# Side-chain swaps in a minibinder against acyloxyacyl hydrolase

The target was acyloxyacyl hydrolase from the PVC group, with the sequence: MRVDAGGGLYFGVGAGPQGGTLTEPDQYNAVVDLGYMFYSKEWTRVEFDLGAGVTWLGSNEHKDAVYAFSIIPALRLYFWNTASFRTYVMAAAGPTYLTESYLGNMELGGYFAFNDFVGVGVRFGEEEKWNATLGWRHISNAGLFRPNRGFDVPVYFLLGKKL

The starting minibinder had the sequence: DDEELIEAFFEFLMEAVDDDPDDDDDDDDDDDDEEFAELLKAFILFLHVLFGAAAKAKGDEEVSPETKKKLIKAMIELFKALIELIPIDLN

Structure prediction before any mutation:
């Protein structure tokens, strides 16, 4: 299979509290993402990307790791462009398979989920090959099944590079 | 109101990808742009339905059968748009 022009790698890391109260959350989660963007096209000021990736999720509760395998379409809306960088908002969501239906104290009603992301970022560097996004990653079944105590990673950093 | 902000954002996204009639004078030469615009619209609709359903399900509630149908339909339409635009060569 050949994918034109859009080849790229991305790497993400994130962490943060979930649930409970502000001072005593139910758990803390961490995530590491690695993936490949095999399609990318921009039209007007909107970019569509399609990638596939592997996600590791961990929590300080129950210690079992969750791996997620995703195909994630994403949209970037560019709203402030200069000669040196372009700034965007990003939203993404895609089908995802989970190796465990729970992360710490949070449980999903099955192994299918959506891997969601929203954030703000910049595209920069020579030939705009780098991009960096700060945002929020969320994995849940969107209410298709019970239970739906999804997994939250409220501070998430995504770094991408065109190849 | 948070729901109004979400609605306004996705409406703005939809308008940003809407077709410009004056730019379509030579449609035969720009068929990829029309198919790509339709992909963008399908994806924006999918995100809108998905984020709306996720917001409703935060209380560990199952969404209504109507919302489930809308989400599944949006996923199917997105998949159709992707197949028509992105070449998948498994041969």
């Amino acid at each position: 299979m050949r994918v034109d022009a859009g080849g790229g790698l991305y790497f993400g890391v994130g962490a943060g509290p979930q649930g409970g109260t502000l001072t005593e959350p139910d758990q803390y989660n961490a995530v590491v993402d690695l993936g490949y963007m095999f399609y990318s096209k921009e039209w007007t000021r909107v970019e569509f990307d399609l990638g596939a990736g592997v996600t590791w999720l961990g929590s300080n509760e129950h210690k079992d790791a969750v791996y997620a395998f995703s195909i994630i379409p994403a949209l970037r809306l560019y709203f402030w462009n200069t000669a040196s960088f372009r700034t965007y908002v990003m939203a993404a969501a895609g089908p995802t398979y989970l190796t465990e239906s729970y992360l710490g104290n949070m449980e999903l009603g099955g192994y299918f989920a959506f891997n969601d992301f929203v954030g703000v970022g910049v595209r920069f560097g020579e030939e705009e090959k780098w991009n960096a996004t700060l945002g929020w990653r969320h994995i849940s079944n969107a209410g298709l099944f019970r239970p739906n105590r999804g997994f939250d990673v409220p501070v998430y950093f995504l770094l991408g590079k065109k190849l | 109101d948070d729901e109004e902000l979400i609605e306004a954002f996705f409406e703005f996204l939809m308008e940003a990808v809407d077709d410009d009639p004056d730019d379509d004078d030579d449609d035969d030469d720009d068929d990829d742009d029309e198919e790509f615009a339709e992909l963008l619209k399908a994806f924006i609709l999918f995100l809108h339905v998905l984020f709306g359903a996720a917001a409703k399900a935060k209380g560990d509630e199952e969404v209504s059968p109507e919302t489930k149908k809308k989400l599944i339909k949006a996923m199917i339409e997105l998949f159709k748009a992707l197949i028509e635009l992105i070449p998948i060569d498994l041969n």

All structures were predicted, and each effect was derived by comparing computed interfaces, not by measurement.

## The target's strands and the W43 loop

The first step, F to W at position 12, gave a design predicted to bind more tightly than the parent sequence. In the binder's first helix, F12 had rested on target L77 alone, whereas W12 also reached F79 and V89. The larger indole ring probably covered this hydrophobic strand surface more fully. The swap was carried forward.

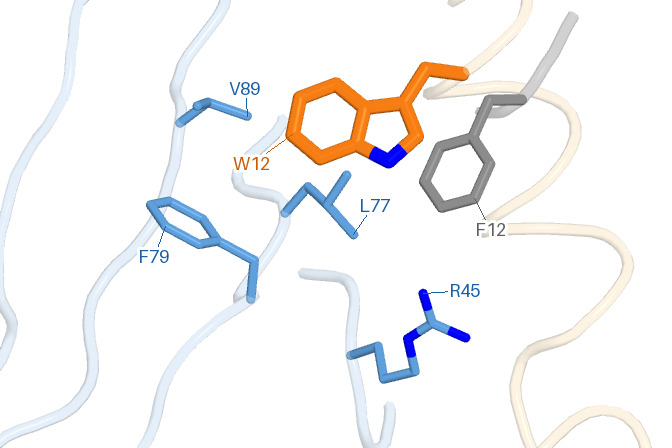
F to W at position 12 beside target R45, L77, F79 and V89, with the old side chain in gray, the new one in orange and target residues in blue. Dashes in these pictures mark polar contacts in a single prediction; the text goes by what most predictions agree on, which may be fewer bonds.

For D to Y at position 22 with F to L at position 36, the computed effect on binding was negative. D22 had touched target W43 and hydrogen-bonded to T44, while Y22 found no lasting partner. In the second helix, L36 still met target K41 and W43 but no longer reached F48. Either loss could have been responsible, and neither swap was kept.

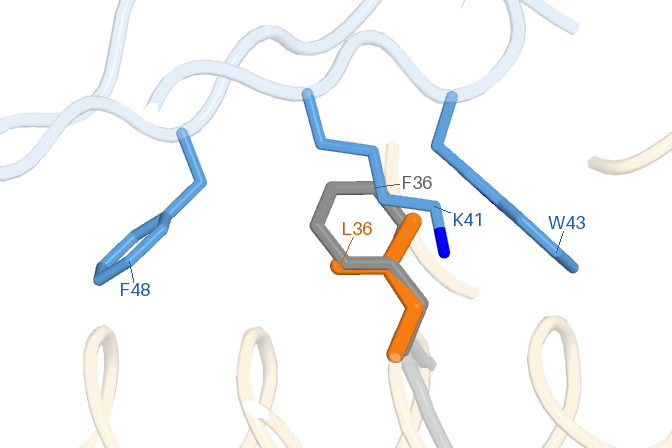
F to L at position 36, with target K41, W43 and F48.

The swap of L to F at position 40 greatly underperformed the parent sequence in the prediction and was discarded. L40 had touched target W43, and F40 added V46, E47 and F48. However, the binder's F36 lost its hold on target W43 and F48, suggesting that the new ring gained its contacts by crowding out a well-placed neighbour.

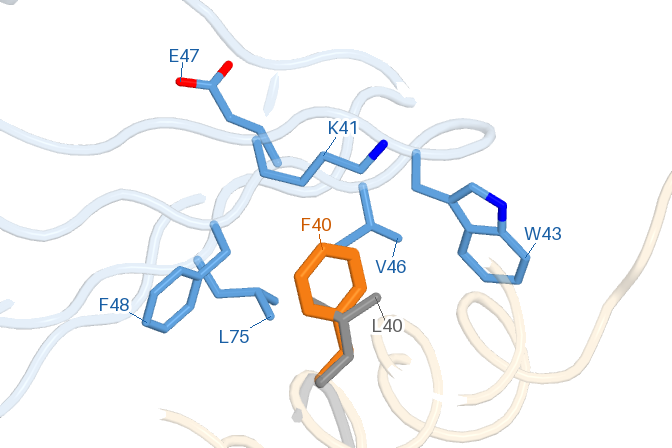
L to F at position 40 among target K41, W43, V46, E47, F48 and L75.

Predicted affinity after D to E at position 33 and L to F at position 39 stood below that of the parent sequence. The longer E33 stayed against target W43 but lacked the hydrogen bond that D33 had made to it. F39 met only target F48, as the leucine had. The two effects could not be separated, and both swaps were dropped.

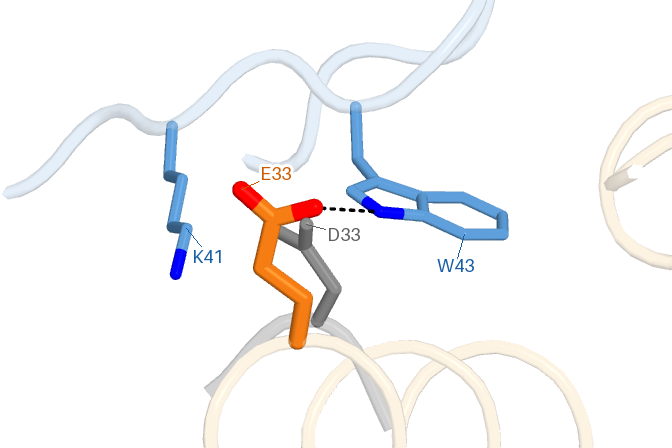
D to E at position 33, with target K41 and W43.

Given D to E at position 23 and L to M at position 47, the variant was expected to surpass the parent sequence in binding. E23 lay against target W43, as D23 had. M47 kept the leucine's contacts with target A91 and A92 but not A93, while binder L40 gained F48. A flexible methionine may have suited the shallow alanine surface, although the contacts did not clearly explain the gain. Both swaps were retained.

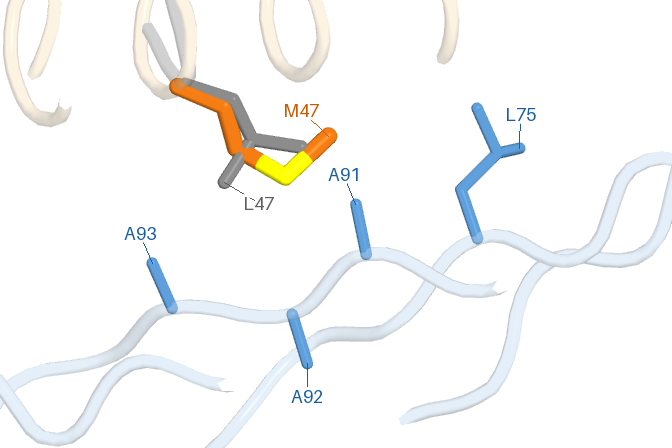
L to M at position 47, with target L75, A91, A92 and A93.

The next step combined P to E at position 21, D to V at position 24, A to S at position 54 and L to F at position 78, and was predicted to bind more tightly than the parent sequence. E21 lay on target W43, where P21 had met T44. Two positions without a stable contact acquired partners: V24 reached target W43, and F78, in the third helix, reached F48 and P73. S54, like the alanine, only grazed the target. Nearby, binder V17 gained target V46 and binder D20 gained R45, while D22 lost its contacts. Wider hydrophobic coverage was a plausible cause, but no swap could be credited alone. All four were carried forward.

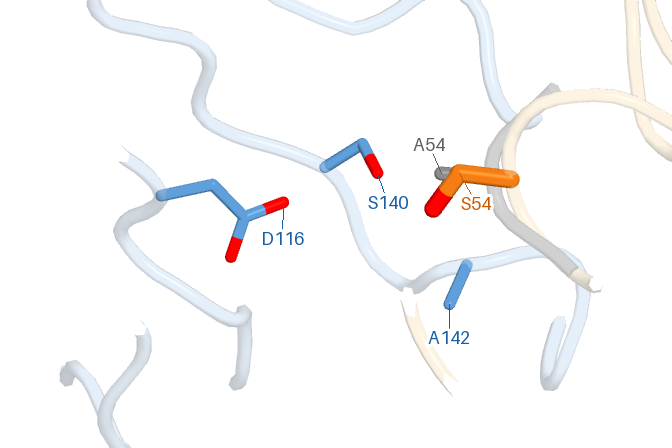
A to S at position 54 near target D116, S140 and A142.

## Target F114 and the loop from A142 to R149

The computed outcome of L to N at position 50 with A to Y at position 53 was negative for binding. N50 remained on target F114, and Y53, despite its bulk, only skimmed A142 as the alanine had. Binder S54 gained a hydrogen bond to target S140, while binder D60 parted from R149. The cost might have come from a polar amide on an aromatic surface or from a poorly accommodated tyrosine. The pair was not kept.

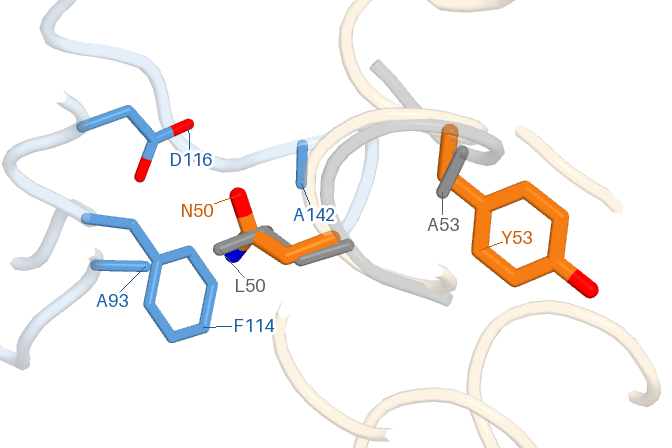
L to N at position 50 and A to Y at position 53, with target A93, F114, D116 and A142.

Together, E to Q at position 21 and E to D at position 62 matched the parent sequence in predicted binding. Q21 still rested on target W43, so that contact apparently needed no charge. D62 added a salt bridge to the existing contact with target R146, but binder K68 lost its hydrogen bond to the backbone of target L144. These changes may have cancelled, and the parent sequence stayed.

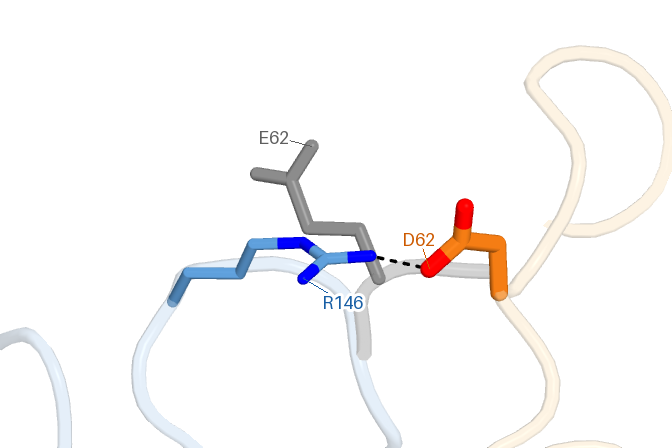
E to D at position 62 beside target R146, with the old binder laid onto the new pose.

Modelled affinity after L to N at position 50 and K to E at position 58 stood level with that of the parent sequence, and neither swap was adopted. N50 again lay on target F114, and E58 hydrogen-bonded to target H138, where K58 had had no regular partner. Asparagine was thus tolerable here, which cast suspicion on the tyrosine in the earlier pair, unless E58 had masked a cost.

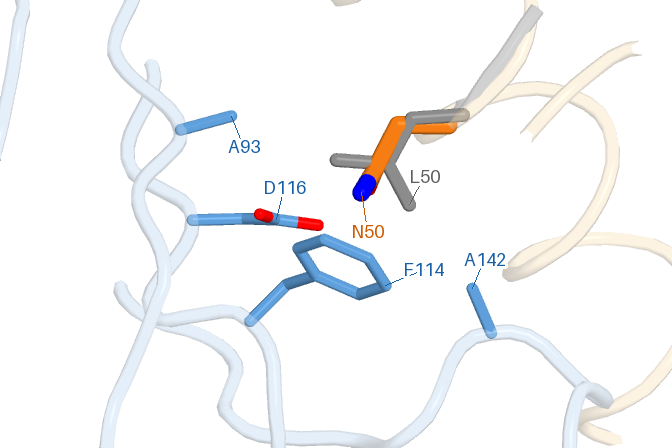
L to N at position 50, with target A93, F114, D116 and A142.

Given K to E at position 58 alone, the variant was expected to equal the parent sequence in binding. Neither side chain held a lasting contact from this binder loop, consistent with a charge reversal having little effect. The bond to target H138 did not recur, and the swap was left out.

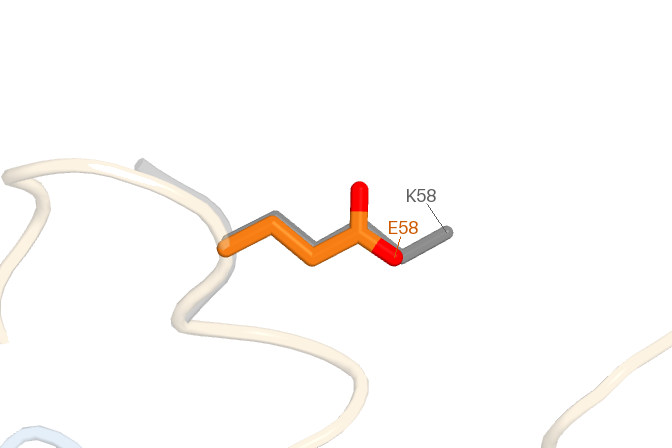
K to E at position 58, with no target residue close enough to be drawn.

Pairing A to S at position 57 with K to E at position 58 gave predicted binding that was probably indistinguishable from that of the parent sequence. A57 had only brushed the target loop, whereas S57 hydrogen-bonded to its N148, and E58 bonded to target H138. Binder K68, however, again lost its bond to target L144. Such polar bonds may have done little more than replace bonds to water, and the pair was set aside.

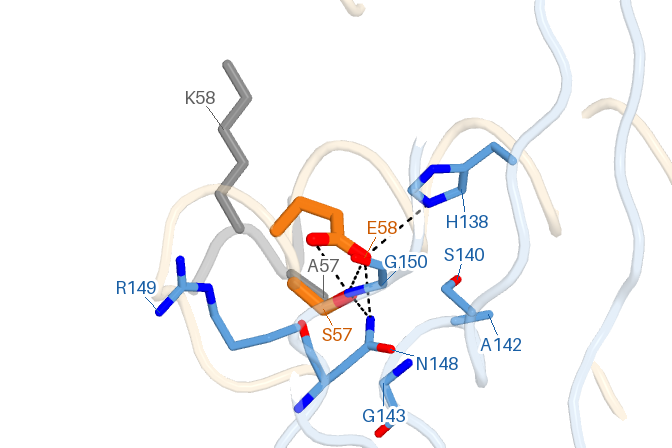
A to S at position 57 and K to E at position 58, with target H138, S140, A142, G143, N148, R149 and G150.

## The aromatic surface at target Y39, W43 and F48

For F to M at position 43, K to Q at position 68, L to M at position 82 and D to E at position 89, the computed effect on binding was negative. M43 kept target F48, P73, A74 and L75, and M82 kept target F48 and L50. Q68 bonded to the backbone of target G143 instead of L144, and position 89 remained out of contact. Binder D20 lost its bonds to the backbone of target T44 and R45. The methionines may have filled their sites less snugly, but the contacts singled out no cause. None of the swaps was retained.

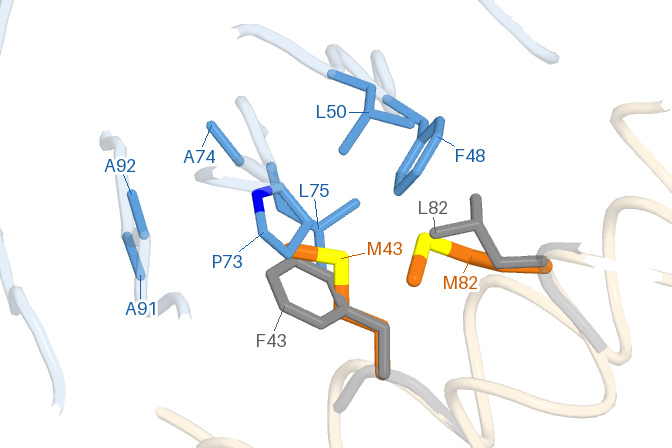
F to M at position 43 and L to M at position 82, with target F48, L50, P73, A74, L75, A91 and A92.

The combination of L to F at position 40 and L to F at position 85 underperformed the parent sequence in the prediction and was dropped. F40 added target V46, and F85 settled on target Y39, which L85 had scarcely reached. Yet binder F36 again lost target F48, supporting the idea of crowding at position 40, and binder E23 lost a hydrogen bond to target T44.

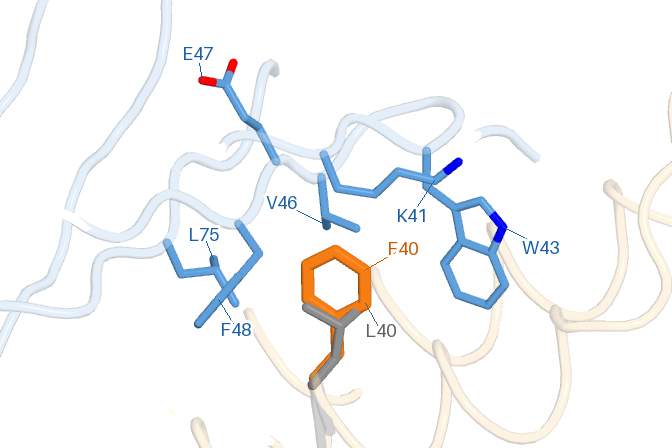
L to F at position 40, with target K41, W43, V46, E47, F48 and L75.

Predicted affinity after L to I at position 13, D to F at position 30, L to I at position 50 and L to R at position 82 stood far below that of the parent sequence. I13 kept target L75 but lost L77, I50 stayed on target F114, and position 30 made no stable contact either way. R82 gave up the leucine's contacts with target F48 and L50. Placing a charge at that hydrophobic site was a likely cost, as was isoleucine's weaker preference for helices, though neither was tested alone. The set was discarded.

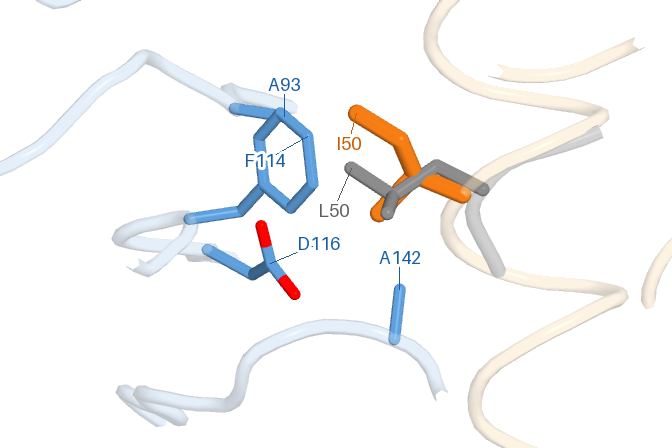
L to I at position 50, with target A93, F114, D116 and A142.

Given D to N at position 33, the variant was expected to bind about as well as the parent sequence, which remained unchanged. Both side chains rested on target W43, so an amide of similar size apparently served as well as the acid.

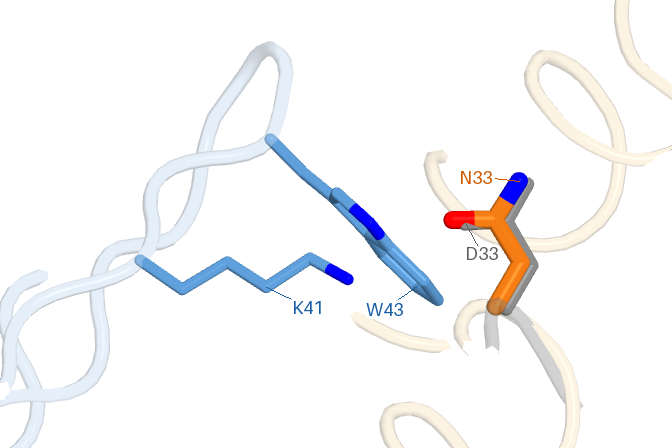
D to N at position 33, with target K41 and W43.

A step combining A to L at position 16, E to S at position 21, F to D at position 36 and S to A at position 54 was predicted to bind far more loosely than the parent sequence. L16 added target R45 to L77, S21 lost target W43, and A54 lost the serine's faint contacts. D36 formed a salt bridge with target K41 and a hydrogen bond with Y39, but left F48. Binder F9 also lost target V89 and A91, and binder W12 lost F79. The new polar bonds seemingly could not repay the lost hydrophobic packing, and the swaps were not kept.

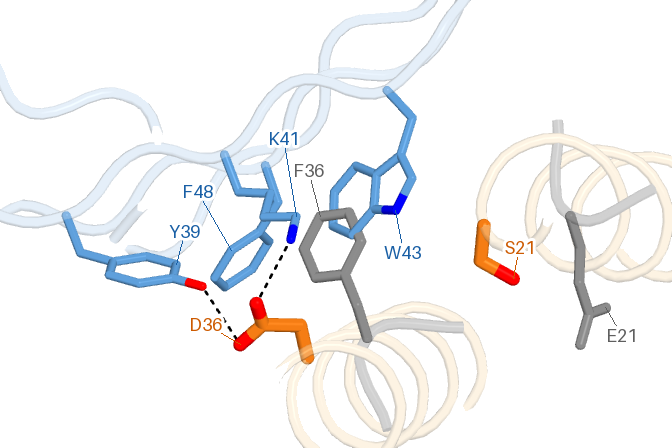
F to D at position 36 and E to S at position 21, with target Y39, K41, W43 and F48.

## The interface as a whole

The best design carried W12, E21, E23, V24, M47, S54 and F78. Its interface was confidently modelled, and it was predicted to bind far better than the starting design.

Its sequence was: DDEELIEAFFEWLMEAVDDDEDEVDDDDDDDDDEEFAELLKAFILFMHVLFGASAKAKGDEEVSPETKKKLIKAMIEFFKALIELIPIDLN

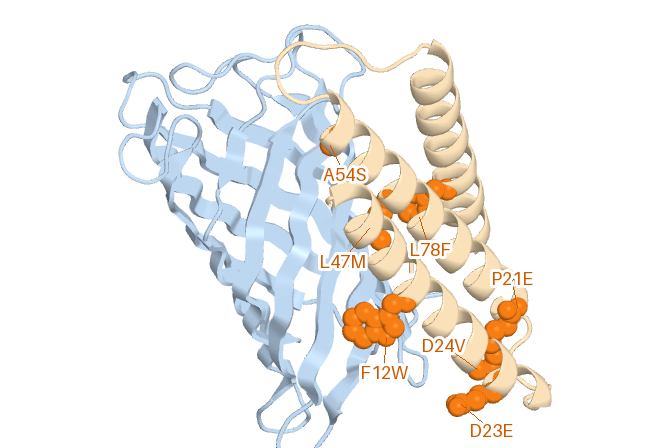
The final complex, with the target in pale blue, the binder in pale orange and side chains that differ from the start as orange spheres.

The predictions favored broad hydrophobic coverage of the target's strands. Tryptophan at binder position 12, over target L77, F79 and V89, was the only gain traced to a single swap. Target F48 was surrounded by aromatic rings at binder positions 36, 43 and 78 and leucines at 39, 40 and 82. Binder M47 covered target A91 and A92, while binder F46, L50, L71 and M75 gathered on F114. The target loop from W43 to R45 took mixed chemistry, with binder V24 against the tryptophan and the acids D20 and E23 bonding to T44 and R45.

The predictions were largely indifferent to charge at binder positions 33 and 58, and extra polar bonds to target H138, R146 or N148 brought no net gain. They disfavored phenylalanine at position 40 and, within combined swaps, tyrosine at 53 and arginine at 82. Most consistently, they favored keeping binder F36 against target F48, since every variant that lost this contact was predicted to bind less well.